# A minibinder against a Nocardioides thioredoxin family protein

An arginine stood out from a helix at this site on the target, a thioredoxin family protein from Nocardioides. Small and nonpolar residues lay around it, next to an exposed strand edge. All structures and outcomes below were computed, not measured.

Target sequence: MTLGLVRPTTDDDFTDVVLGAAGPVLVAFHAGASAPPYVDDLAYDAPWLTCVRLDADRWPRTPAAYRVLRLPTVLVFAGGEPVLTLDGGQPLVTVRRLLDALR

Starting binder, 79 residues: MLYDPKDYDIVEVRAKQDEDGNYRVLEVNGEPGKEVFEDAEELIKYYKKKYPNIKHIRVYYDEEEDLLVFEFIVKKKKN

The binder's third strand paired with target V83, T85 and D87 through backbone hydrogen bonds. Its first helix lay against target L98 and A101, and binder D39 formed a salt bridge with the arginine, R97. Each mutant carried several binder replacements and was compared with the baseline, the best design up to that point.

## The paired strand

H56->G + R58->H + V59->L was predicted to weaken binding. Binder H56 had hydrogen-bonded to target P82 and T85, R58 had rested on T85, and V59 on L86 and L98. The mutant had no reliable placement, perhaps because glycine removed side-chain contacts and loosened the strand.

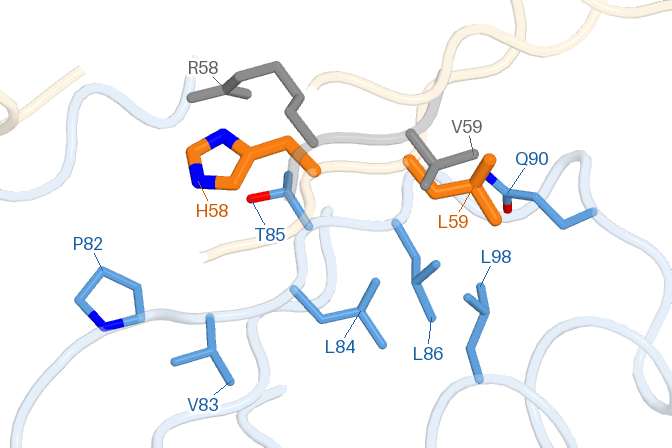
V59->L and R58->H near target T85, L86 and L98, with old side chains gray, new ones orange and target residues blue. Each close-up shows one of several predicted models, with close polar atoms joined by dashes; the text counts only contacts that most of the models share.

With I57->E + L68->E, computed binding fell sharply. Binder I57 had paired with target V83 and T85 while covering L84; L68 had only grazed target Q90. No dependable complex emerged, and a charge against nonpolar L84 was a plausible cause.

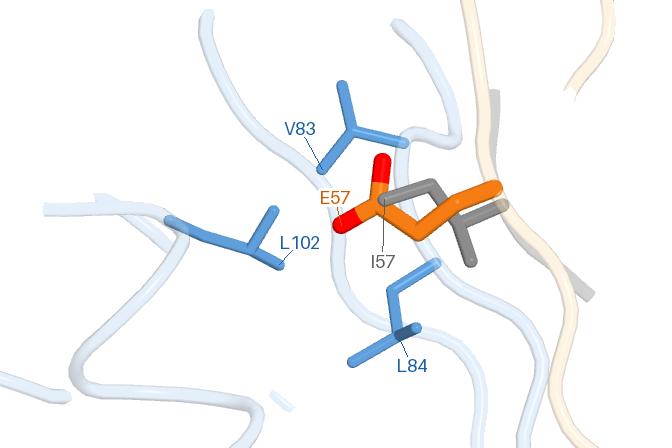
I57->E, overlaid on the earlier pose, near target V83, L84 and L102.

E41->Y + I57->F was predicted to weaken binding greatly. Binder E41 had lain against target R97, D100 and A101. Tyrosine removed its charge, and phenylalanine may have crowded target L84, but the mutant's position was too uncertain to tell.

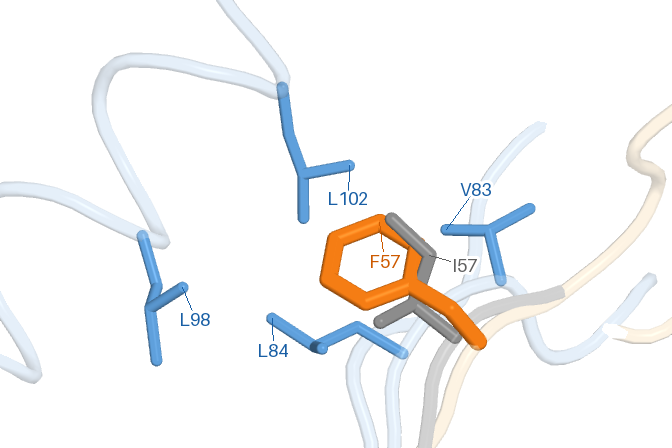
I57->F beside target V83, L84, L98 and L102.

## Around the target's arginine

E41->D + Y60->S left computed binding about level. Aspartate still reached target R97 and A101 and avoided the like charge of D100, while serine gave up most of the tyrosine's contact with target D87. These changes may have been minor or may have cancelled.

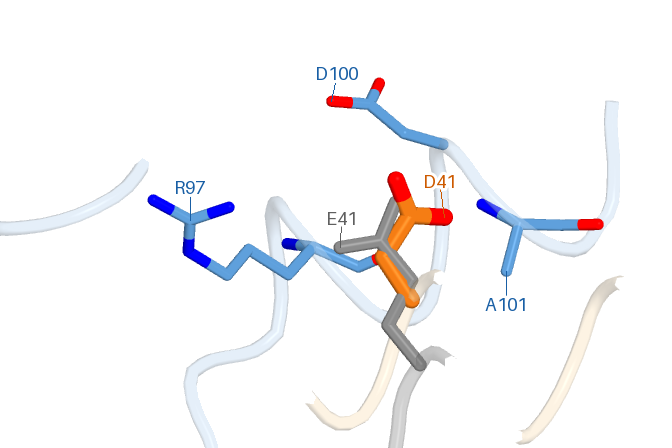
E41->D beside target R97, D100 and A101.

Computed binding went far down with D39->E + E41->M, and no trustworthy pose remained. Lengthening the binder's salt-bridge partner for target R97 while removing the neighbouring acid may have disrupted the charge pairing there.

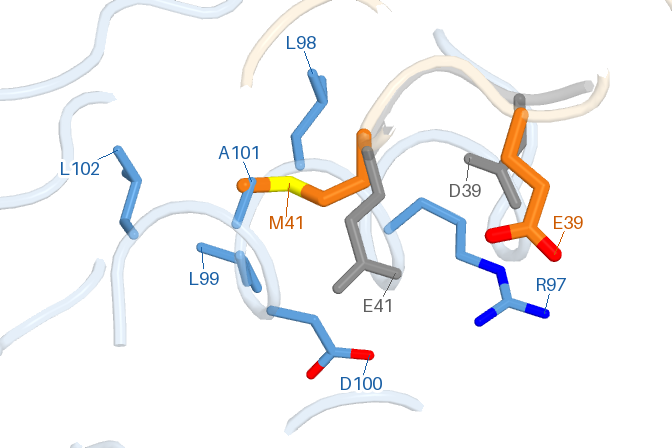
E41->M and D39->E, overlaid on the earlier pose, near target R97, D100 and A101.

## The strand's nonpolar face

H56->L + V59->R was predicted to weaken binding severely. Leucine could not reproduce the histidine's side-chain hydrogen bonds, and arginine brought a charge to where valine had met target L86 and L98. Either could explain why the binder found no clear position.

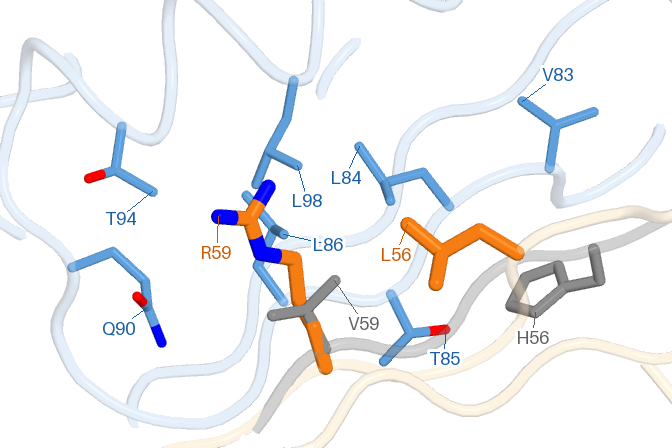
V59->R and H56->L, overlaid on the earlier pose, near target L84, T85, L86 and L98.

I57->V + Y61->H was predicted to strengthen binding and became the baseline. Valine kept the backbone bonds to target V83 and T85 and the contact with L84, while histidine only brushed target Q90. The contacts changed too little to explain the gain.

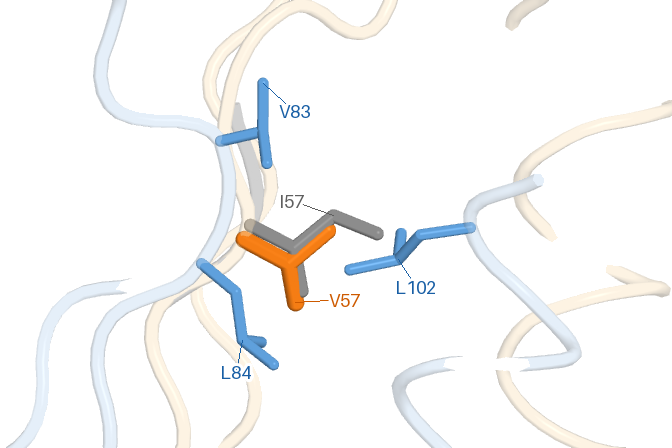
I57->V beside target V83, L84 and L102.

Y23->S + V57->D sent computed binding steeply down, leaving no credible pose. Binder Y23 had been only marginally in contact with target T94. Aspartate seemed the likelier culprit, since it echoed the earlier glutamate in putting an acid against target L84.

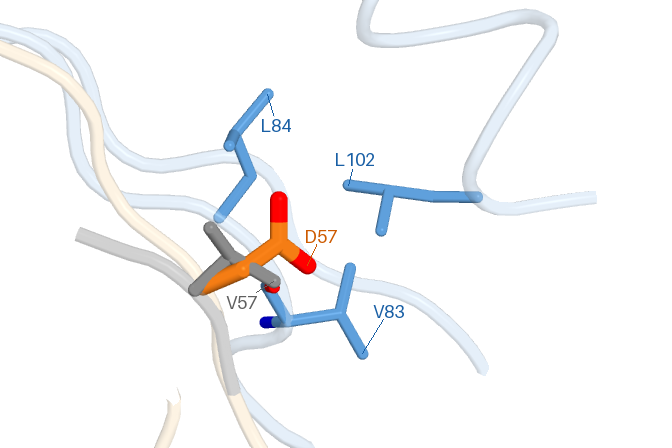
V57->D, overlaid on the earlier pose, near target V83, L84 and L102.

## The binder's N-terminus and helix

M1->L + E41->D + H61->N was predicted to weaken binding. Leucine touched target Y66 and P82 but lacked methionine's backbone bond to Y66, and asparagine stayed peripheral. Aspartate lost the salt bridge that E41 made with target R97 in this baseline, and binder K48 lost its hydrogen bond to target A101. The missing polar links may together have accounted for the drop.

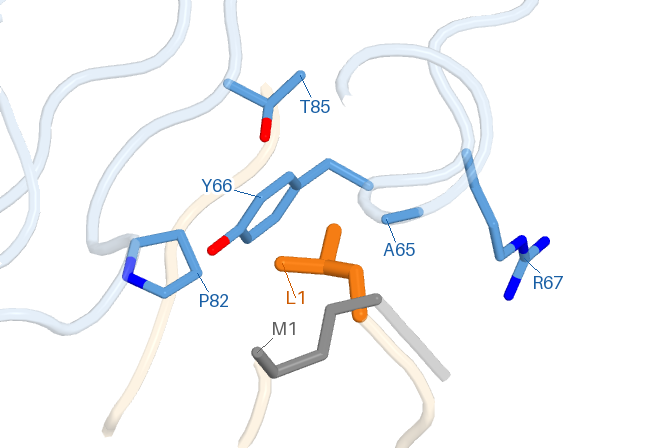
M1->L near target Y66, R67 and P82.

For E41->Q + K55->M, computed binding went down a long way and the pose became unreliable. Glutamine kept glutamate's shape without the charge that paired with target R97. That suggested the charge mattered, although binder K55, at the fringe of target P82 and V83, changed too.

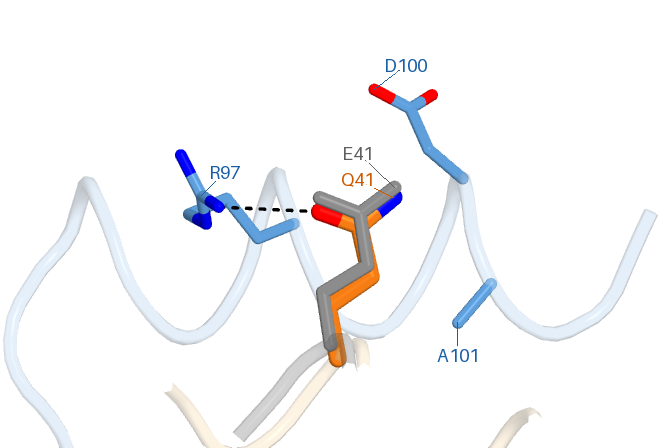
E41->Q beside target R97, D100 and A101.

Computed binding went up with K34->D + K45->M + F70->Y, and all three were carried forward. Methionine settled on target A101, where lysine had made no lasting contact, plausibly extending the nonpolar patch. Binder position 34 stayed off the interface, position 70 still skimmed target L98, and binder H56 lost a hydrogen bond to the backbone of target T85.

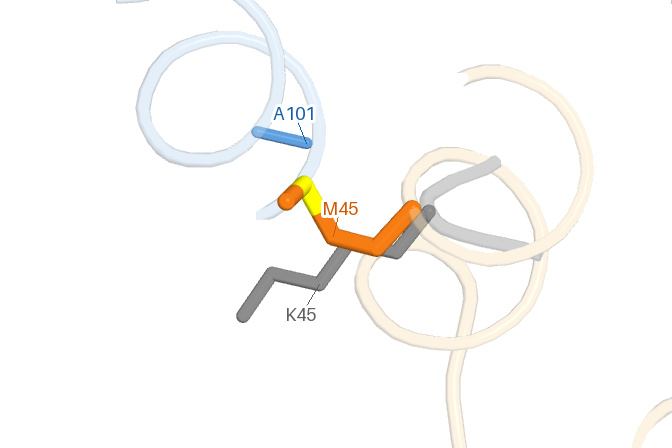
K45->M beside target A101.

## The middle of the strand

M45->K + R58->I + V59->L made no appreciable difference to predicted binding, so the baseline stood. Lysine nearly let go of target A101. Isoleucine rested on target T85 as arginine had, and leucine kept the strand pairing and target L86 but left L98. Backbone bonds from binder M1 and H61 also disappeared, so a gain may have been masked by losses.

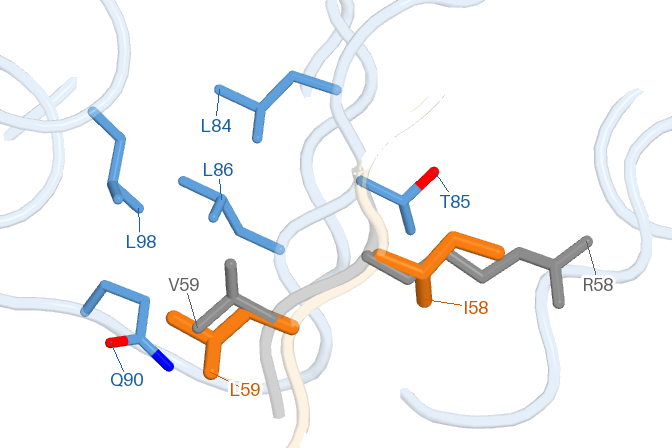
V59->L and R58->I near target T85, L86 and L98.

Y3->F + R58->L was predicted to weaken binding drastically. Binder Y3 had hardly reached target P82, and R58 had lain on target T85. The mutant could not be placed with confidence, and these modest contacts did not explain why.

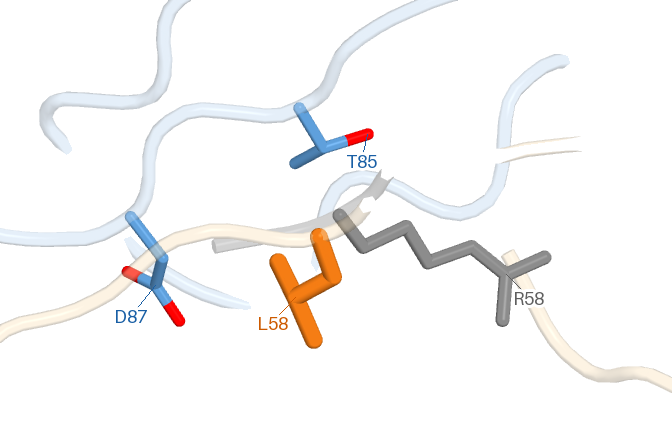
R58->L beside target T85 and D87.

## The facing helices and nearby loops

D7->E + I44->V raised computed binding and became the baseline. Binder position 7 had no persistent target contact. Valine kept target A101 but no longer reached L98, and binder Y23 gained a hydrogen bond to target T94. The smaller side chain may have let the helices sit together more favorably.

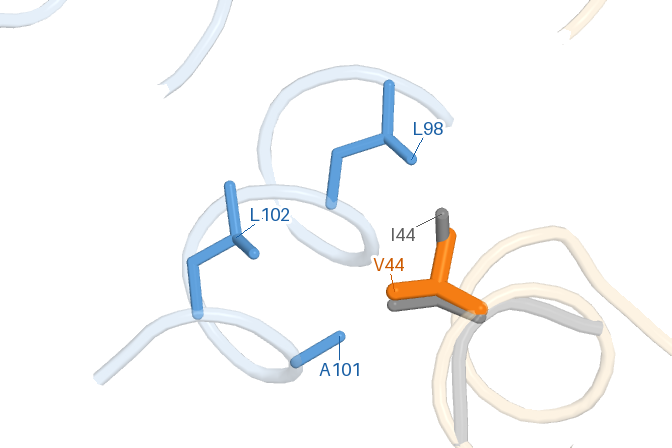
I44->V near target L98, A101 and L102.

With V44->A + K55->F, computed binding went down. Alanine met target L98 instead of A101, and phenylalanine lay on target E81. Binder A40 moved from target L98 to T94, and both the E41 salt bridge and the Y23 hydrogen bond were lost. The helix seemed to have slipped, perhaps because alanine was too small.

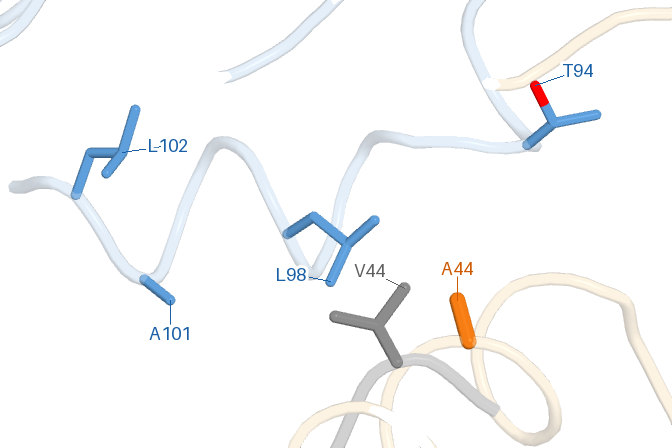
V44->A near target T94, L98 and A101.

M1->I + D39->E was predicted to weaken binding. Isoleucine touched target Y66 but lost the backbone bond to it and the contact with P82. Glutamate kept the salt bridge to target R97 without aspartate's close packing. Binder V44 and K48 gained target L98 and L102, which apparently did not offset these losses or those at binder Y23 and A40.

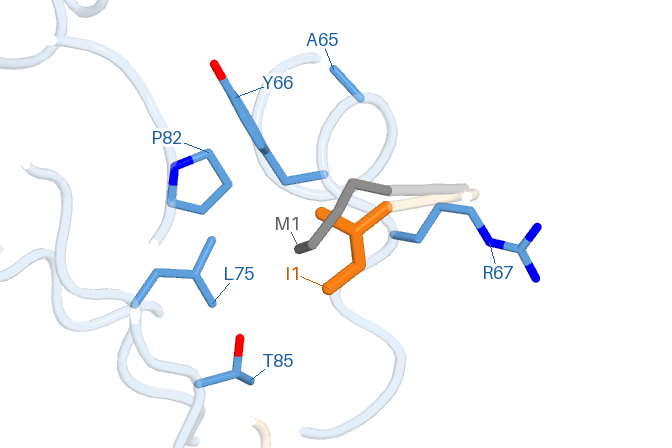
M1->I near target Y66, R67 and P82.

## The strand edge at T85 and L86

R24->Y + R58->I + V59->L was predicted to strengthen binding and was kept. Binder position 24 stayed away from the target. Isoleucine lay on target T85, and leucine kept both backbone bonds while touching target L86 and Q90. The same strand pair had been neutral alongside M45->K, so retaining methionine may have helped, but Y24 and the changed baseline prevented a firm attribution.

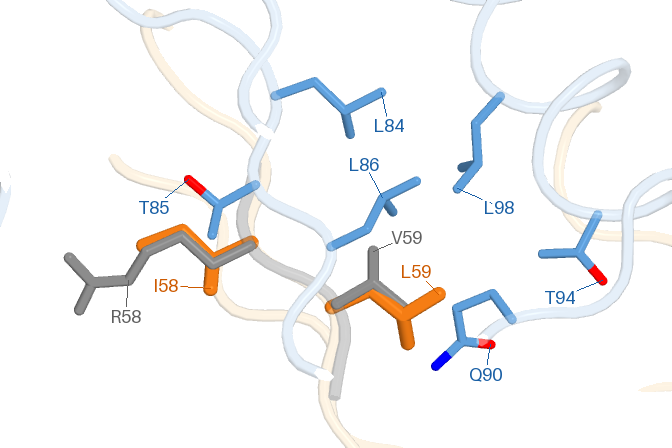
V59->L and R58->I near target T85, L86 and Q90.

## What the target wants

That mutant was the best overall, with a confidently modelled interface and far stronger predicted binding than the start.

Final binder: MLYDPKEYDIVEVRAKQDEDGNYYVLEVNGEPGDEVFEDAEELVMYYKKKYPNIKHVILYHDEEEDLLVYEFIVKKKKN

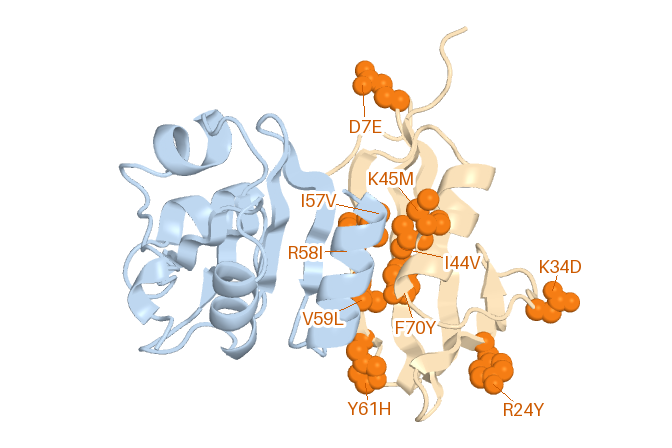
The final complex, with the target pale blue, the binder pale orange and side chains that differ from the start as orange spheres.

The predictions favored a binder strand paired with target V83, T85 and D87. Binder position 57 suited a compact nonpolar residue such as valine over target L84, and position 59 took valine or leucine against L86. Histidine at 56 and arginine or isoleucine at 58 completed the strand.

On the binder's helix side, they favored the acids D39 and E41 around target R97, with A40 on L98 and V44 and M45 on A101. At the edges, the best design kept M1 on target P82 and a salt bridge from E63 to target R70.

Mutants with acids or an aromatic ring at binder position 57, arginine at 59, a neutral residue at 41, alanine at 44, or replacements of M1, D39 or H56 all had weaker predicted binding. Those are the changes to avoid, though none was tested alone.